User: The target is an RNA polymerase sigma-70 region 4 domain-containing protein: MDGKRKINEIKWLLNKRLYTRSRAETGNPELIIDNIDIERAIKDADLTTEERETLRVHYDIVGGDSVKGGPLASQFETSRIVGLSQQTVSYRLKSAHRKIADVYFREEVGV
The starting design is a 92-residue minibinder: SKKEWLEEHLKIKKEFYDINVEKFKEATEELAEAEEKFAELIEEGSEGSFEEMKEVRKEINGLKNDKAELQEDKKNYVQMIKEHKAELKKMQ

Computed backbone of the complex, before any changes:
């Protein structure tokens, strides 16, 4: 799997995490495993405090009726919440995705 | 099982594709409104509109970036869905 596809897989796992949480809790083992694996990768990635906050705002901030799947705050909305330029948000997310992917896909290579 | 994993992921990715299309439509509408507002501010040309023009321009640029990100995500969902369907077909 090439580096771009790895990044896209991480983005999808992050996008779907909160959307699928209820289904995972009701006994869908494939979704439970996905969530365990991505949460471990986030924990074990060497993310800066700034990267963690940007990631949380982009993927995990829930407005009132806005749990719709995918990023809940766009990059523009994220930039307003964290008080940074949109380019800085984009850069931090790119860095975070790469670090998470490096951890997440390590087990596929480590045969 | 691998089949069950593929079937569940295919179902969810189709849902995310539909959400993406809706978010793109919403962003398109917001961008059109912001562009109309910016044109109105230019026509007014008042000293007091400069700060508002700056904020509307930031919104326009942010919405354009958001639309580009949605298009990239859409392409990725289409590709993942295609791959999952092909793998499921091989299992039948």
């Amino acid at each position: 799997m090439d580096g771009k596809r790895k990044i896209n897989e991480i983005k999808w796992l992050l996008n779907k995490r909160l959307y699928t949480r209820s289904r995972a809790e009701t006994g869908n083992p494939e979704l439970i495993i996905d969530n365990i694996d991505i949460e471990r990768a986030i924990k074990d990635a060497d993310l800066t405090t700034e990267e963690r906050e940007t990631l949380r705002v982009h993927y995990d901030i829930v407005g009132g009726d806005s749990v719709k799947g995918g990023p809940l705050a766009s990059q523009f909305e994220t930039s307003r919440i964290v008080g940074l330029s949109q380019q800085t948000v984009s850069y931090r997310l790119k860095s975070a995705h790469r670090k998470i992917a490096d951890v997440y896909f390590r087990e596929e290579v480590g045969v | 099982s691998k089949k069950e994993w593929l079937e569940e992921h295919l179902k969810i990715k189709k849902e995310f594709y539909d959400i993406n299309v809706e978010k793109f439509k919403e962003a398109t509408e917001e961008l059109a409104e912001a562009e109309e507002k910016f044109a109105e501010l230019i026509e007014e040309g008042s000293e007091g509109s400069f700060e508002e023009m700056k904020e509307v321009r930031k919104e326009i640029n942010g919405l354009k970036n958001d639309k580009a990100e949605l298009q990239e995500d859409k392409k990725n969902y289409v590709q993942m869905i295609k791959e999952h369907k092909a793998e499921l077909k091989k299992m039948q």
How does it sit on the target?

Expert: All structures and outcomes here are computed, with none measured in an experiment. The binder lays two helices on the target. In the first, Trp5 rests on target Glu30, Ile12 on target Tyr19, Thr20 and Leu31, and Lys13 on target Trp12. Binder Phe16 lies against target Asn15, Lys16, Tyr19 and the loop at Gly69 and Gly70.

The second helix is more polar. Its Glu72, Asp73 and Glu83 form salt bridges with target Lys4, Lys11 and Arg5 respectively, while its Asn65 and Asp66 hydrogen-bond to target Gln75 and Ser74. Binder Tyr77 also leans on target Trp12.

User: The first trial is E26H, in the first helix. What happens?

Expert: It scores level with the starting design, which stays in place. Glu26 has no lasting contact, whereas histidine reaches target Lys68. However, binder Phe16 leaves target Gly69, and binder Lys23 loses its hydrogen bonds to that loop's backbone, so gain and loss may cancel.

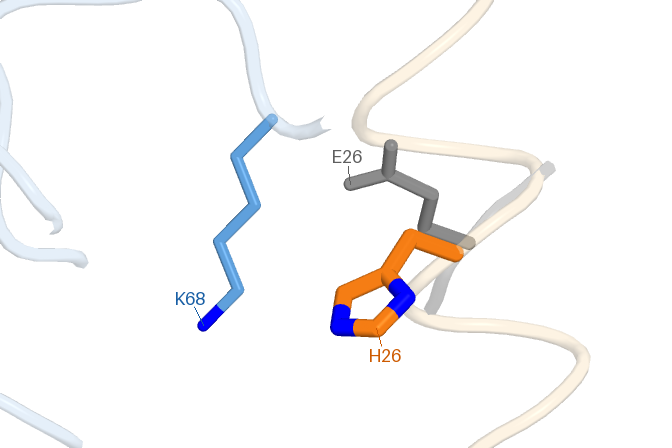
E26H beside target Lys68, with the old side chain gray, the new one orange and target residues blue. The close-ups each come from a single predicted structure, whose polar contacts are dashed; the text goes by what most predictions agree on, which may be fewer bonds.

User: What about K13I?

Expert: The predicted effect is strongly negative. Lys13 lies against target Trp12, and with isoleucine the binder has no reliable placement. A short, branched side chain may be unable to replace lysine, which can drape along an aromatic ring while keeping its charge in water.

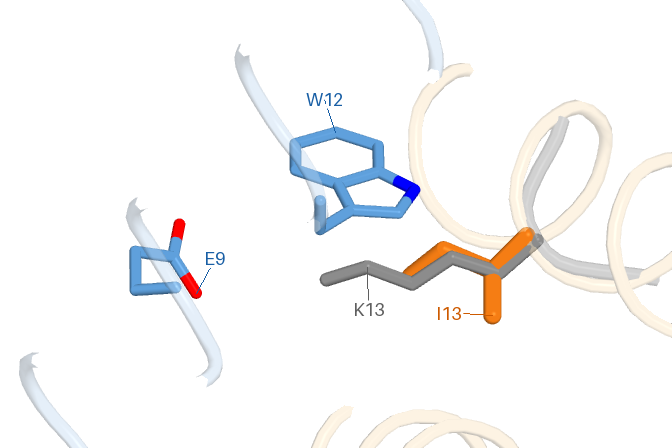
K13I overlaid on the earlier pose, with target Glu9 and Trp12.

User: And W5Y?

Expert: It scores far below the starting design. Tyrosine still rests on target Glu30, but binder Glu4 moves away from that like charge and binder Lys23 loses its hydrogen bond to target Gly69. These shifts hardly explain so large a drop, though tryptophan's broader ring may matter.

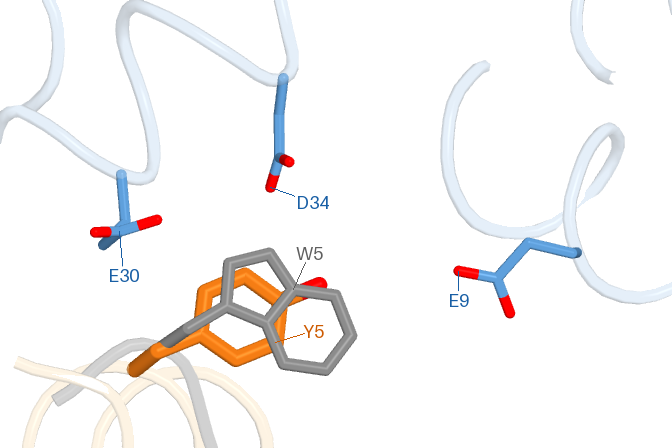
W5Y with target Glu9, Glu30 and Asp34.

User: How does E59Q+E83Q fare, in the second helix?

Expert: The pair has a large negative predicted effect. Glu59 rests on target Phe76 and Glu83 pairs with target Arg5; with both neutralized, no dependable pose emerges. The lost salt bridge is a plausible cause, but this trial cannot separate the changes.

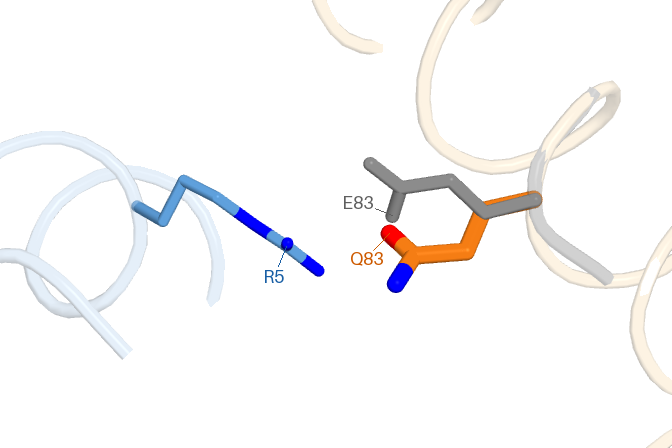
E83Q from this pair, laid onto the earlier pose near target Arg5.

User: What does I12L do?

Expert: It scores above the start and becomes the best design so far. Leucine keeps isoleucine's contacts with target Tyr19 and Thr20, trading Leu31 for Trp12, and binder His9 gains a hydrogen bond to that tryptophan. Leucine branches farther from the backbone, which may fit this aromatic patch better, and it generally suits helices.

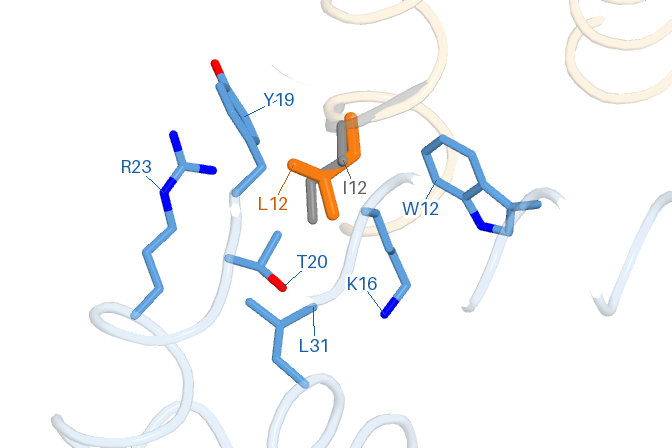
I12L among target Trp12, Lys16, Tyr19, Thr20, Arg23 and Leu31.

User: With that carried forward, what about E83Q alone?

Expert: The predicted effect is sharply negative. Glu83 forms a salt bridge with target Arg5, and the glutamine variant finds no trustworthy pose. The two side chains are similar in size, so the charge appears to be what counts. This change could be enough to account for the earlier pair's drop.

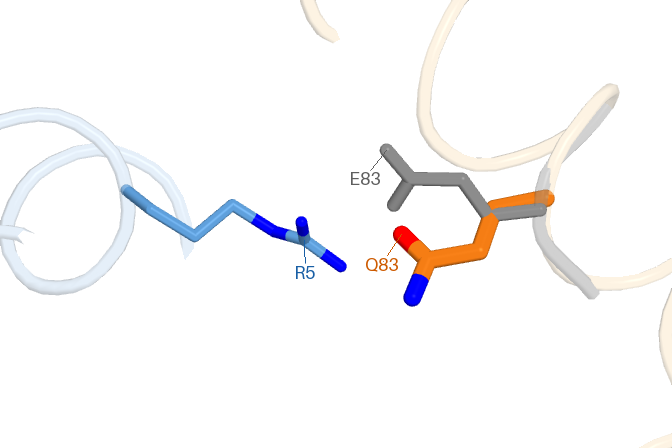
E83Q superimposed on the earlier pose, with target Arg5.

User: What comes of S1Q+E72Y?

Expert: Together they score far below the best design so far. Ser1's backbone hydrogen-bonds to target Glu30, and Glu72 pairs with target Lys4, but the variant's placement is uncertain. Glutamine retains a backbone while tyrosine gives up the charge, which casts suspicion on E72Y without isolating it.

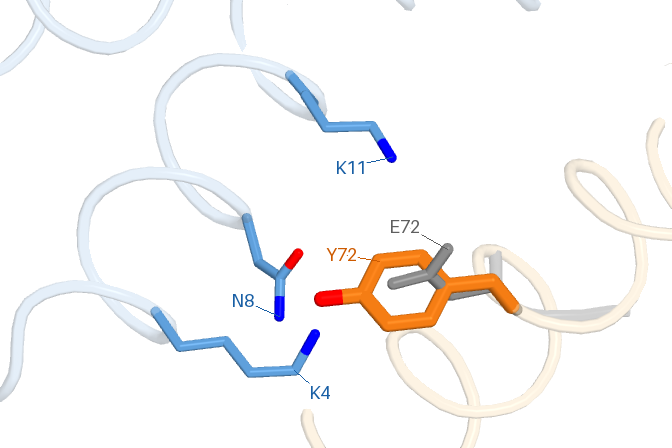
E72Y on the earlier pose, with target Lys4, Asn8 and Lys11.

User: And F16V, in the first helix?

Expert: This has a large negative predicted effect. Phe16 spans target Trp12, Asn15, Lys16, Tyr19, Gly69 and Gly70, whereas valine reaches only Trp12 and Tyr19. Binder Asn76 and Met80 also rearrange their contacts. A large ring seems necessary to fill the space between the target's helix and loop.

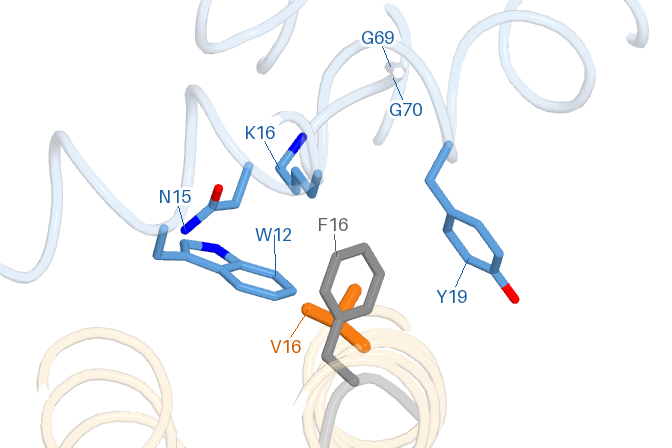
F16V with target Trp12, Asn15, Lys16, Tyr19, Gly69 and Gly70.

User: How does E59L compare?

Expert: The predicted effect is neutral, and the change is not kept. Leucine rests on target Phe76 just as glutamate does. This position apparently needs no charge, yet gains nothing from a more hydrophobic side chain.

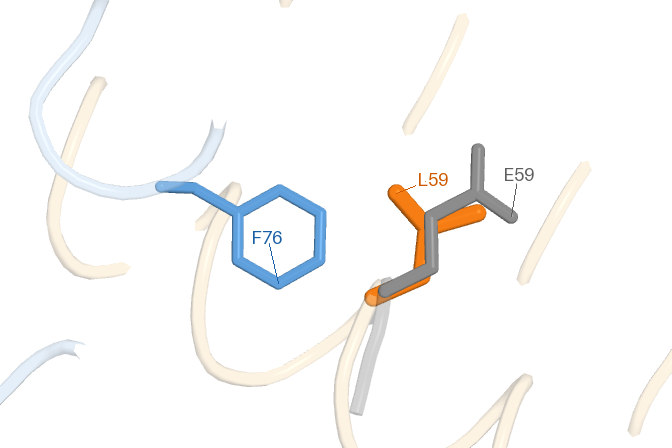
E59L beside target Phe76.

User: What about the charge reversal E8K?

Expert: It scores far below the best design so far. Glu8 lies against target Leu31, while lysine merely grazes target Glu30. Binder Ser1 and Trp5 lose their hold on Glu30, and binder His9 its hydrogen bond to target Trp12. A positive charge here, not far from target Arg23, may unsettle this end of the helix.

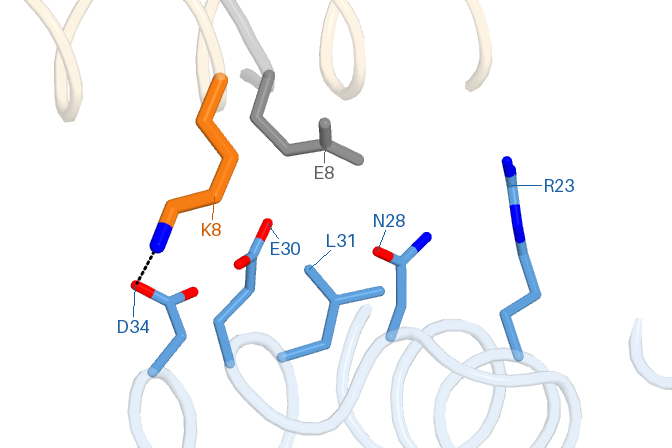
E8K with target Arg23, Asn28, Glu30, Leu31 and Asp34.

User: What does K13F give?

Expert: A strongly negative predicted effect. Lysine's contact with target Trp12 gives way to a complex that cannot be modelled with confidence. Since both isoleucine and phenylalanine do badly, hydrophobic bulk seems no substitute for lysine's flexibility or charge.

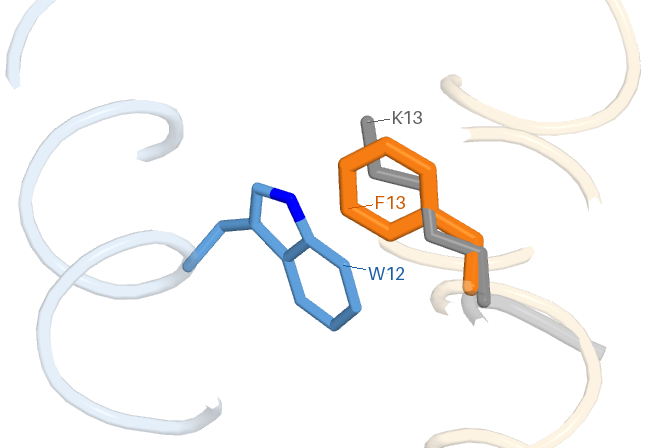
K13F laid onto the earlier pose, next to target Trp12.

User: And Y77S, in the second helix?

Expert: This variant scores far below the best design so far. Tyr77 covers part of target Trp12, and with serine the binder's position becomes uncertain. Serine keeps a hydroxyl but has no ring, suggesting that the aromatic surface is what matters.

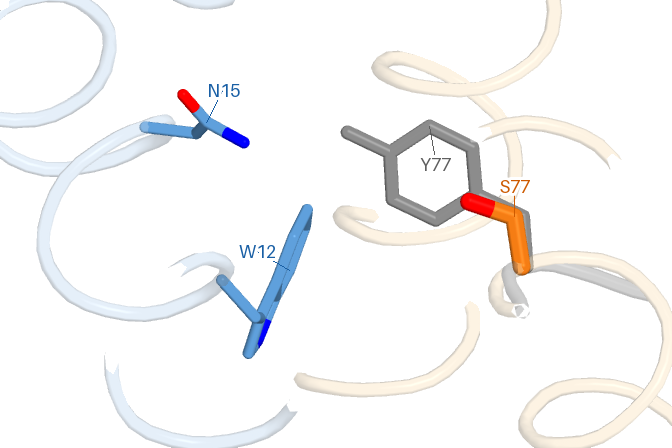
Y77S overlaid on the earlier pose, with target Trp12 and Asn15.

User: What happens with N76F?

Expert: The predicted effect is positive, and it joins I12L in the best design so far. Asn76 touches and hydrogen-bonds to target Asn8. Phenylalanine gives up that bond but spreads across target Asn8, Glu9 and Trp12, while binder Met80 shifts from Asn8 to target Arg5. The wider coverage, including the tryptophan, probably outweighs the lost bond.

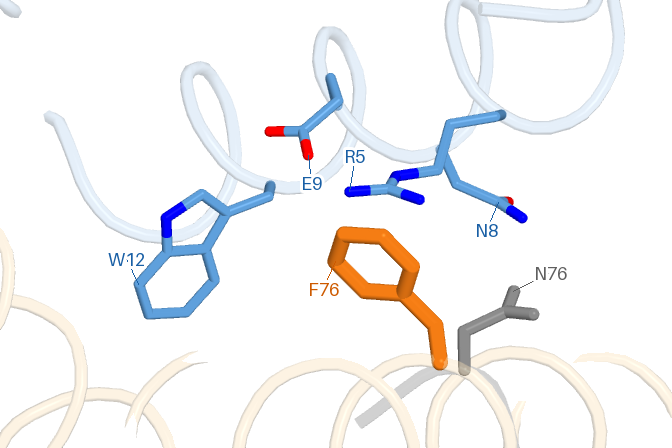
N76F with target Arg5, Asn8, Glu9 and Trp12.

User: How about S1G+M80W?

Expert: The combination has a heavily negative predicted effect. Ser1's backbone bonds to target Glu30 and Met80 rests on target Arg5, but the variant has no credible pose. Tryptophan might crowd the arginine, or glycine might loosen the start of the chain; the trial cannot tell which.

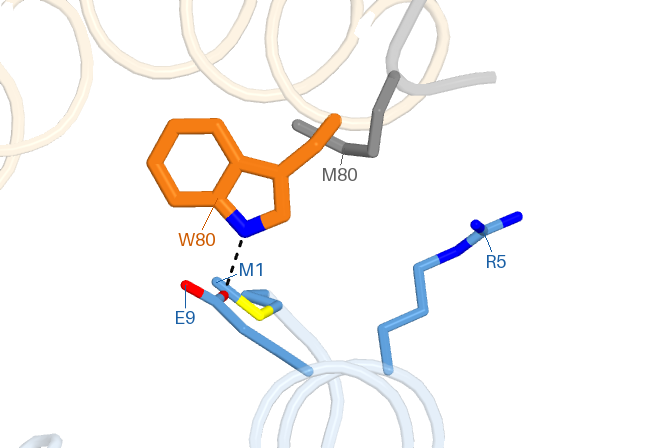
M80W with target Met1, Arg5 and Glu9.

User: What is the outcome of K58D+D73F?

Expert: It scores above the best design so far, and both changes are carried forward. Position 58 only brushes target Phe76, before and after. Asp73's salt bridge with target Lys11 is replaced by a ring lying against Lys11 and target Leu72. Binder Phe16, Ile19 and Asn20 also gain contact with Leu72, while binder Asp66 loses a hydrogen bond to target Phe76's backbone. A hydrophobic cluster around Leu72 is a plausible explanation, although neither change is tested alone.

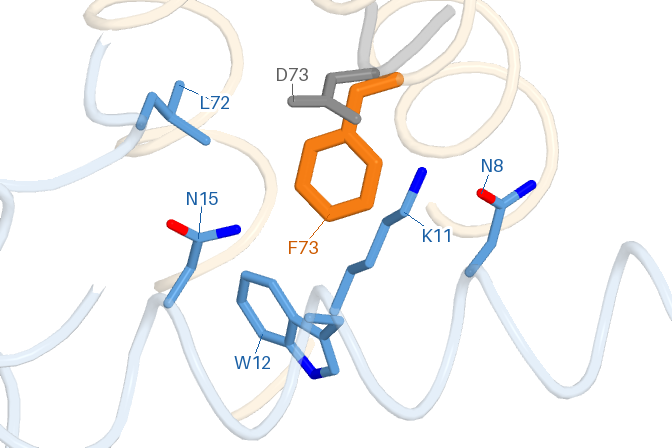
D73F with target Asn8, Lys11, Trp12, Asn15 and Leu72.

User: And E29V+K85I, one in each helix?

Expert: The predicted effect is negligible, so neither is kept. Neither position contacts the target consistently, before or after. Elsewhere, binder Ile19 gains target Pro71 and binder Glu8 stops resting on target Asn28, with no apparent net benefit.

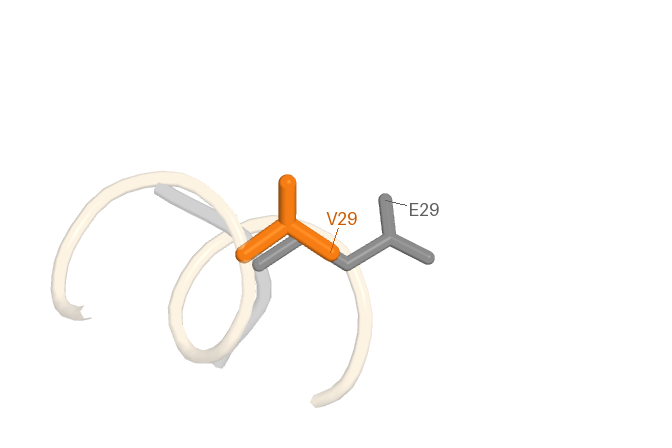
E29V, with no target residue near enough to be drawn.

User: What about F76M on the binder?

Expert: It scores below the best design so far, so phenylalanine stays. Methionine keeps target Asn8 but loses Glu9 and Trp12, and binder Ile19 slips off target Leu72. Like the original asparagine, it misses the tryptophan, suggesting that a broad ring serves better than a flexible hydrophobic chain.

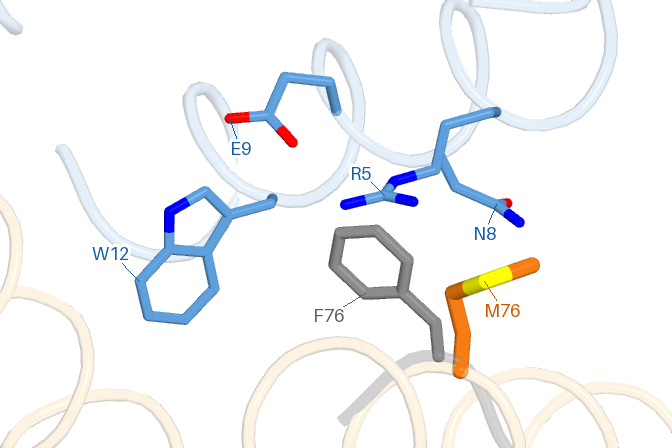
F76M with target Arg5, Asn8, Glu9 and Trp12.

User: How does E8I do?

Expert: It scores about even and is not adopted. Glu8 here hydrogen-bonds to target Asn28 and rests on it and Leu31. Isoleucine keeps Leu31 and exchanges Asn28 for target Glu25, which also forms a salt bridge with binder Lys11. The negative charge thus seems dispensable, and lysine's trouble may lie in its positive charge or in losing Leu31.

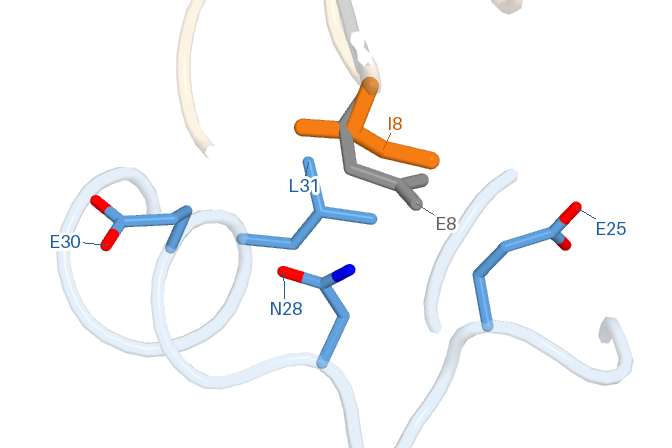
E8I with target Glu25, Asn28, Glu30 and Leu31.

User: And N20S?

Expert: The predicted effect is essentially nil, and asparagine stays. Asn20 lies against target Leu72, which the shorter serine only skims. That contact appears to contribute little.

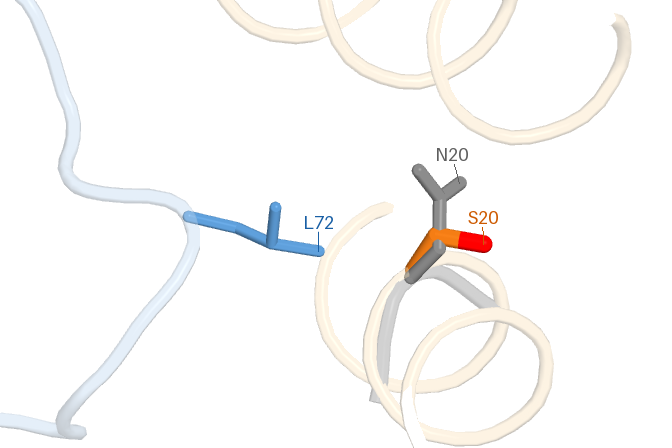
N20S beside target Leu72.

User: Which design is best overall?

Expert: The one carrying I12L+K58D+D73F+N76F, which scores far above the start and has a confidently predicted interface: SKKEWLEEHLKLKKEFYDINVEKFKEATEELAEAEEKFAELIEEGSEGSFEEMKEVRDEINGLKNDKAELQEFKKFYVQMIKEHKAELKKMQ

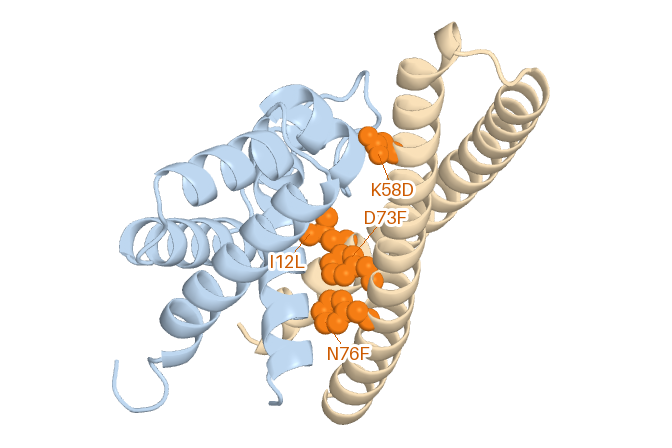
The whole final complex, with the target pale blue, the binder pale orange and the side chains that differ from the start as orange spheres.

User: So what does this target want from a binder?

Expert: The predictions favor close packing around target Trp12, Tyr19 and Leu72. On the binder's first helix, that means leucine at 12, lysine at 13 and a large ring at 16, with tryptophan preferred to tyrosine at 5. On the second, they favor phenylalanine at 76 and tyrosine at 77, both against target Trp12. Phenylalanine at 73 fits beside target Lys11 and Leu72, though its support comes from a paired change.

Charge matters selectively. The predictions favor keeping binder Glu83 opposite target Arg5 and, less certainly, binder Glu72 opposite target Lys4. Binder positions 20, 26, 29, 59 and 85 tolerate the substitutions tried, and position 8 accepts glutamate or isoleucine.

The changes to avoid, on these predictions, are shrinking the binder's interface rings, putting a hydrophobic residue in place of Lys13, placing lysine at 8 and neutralizing Glu83.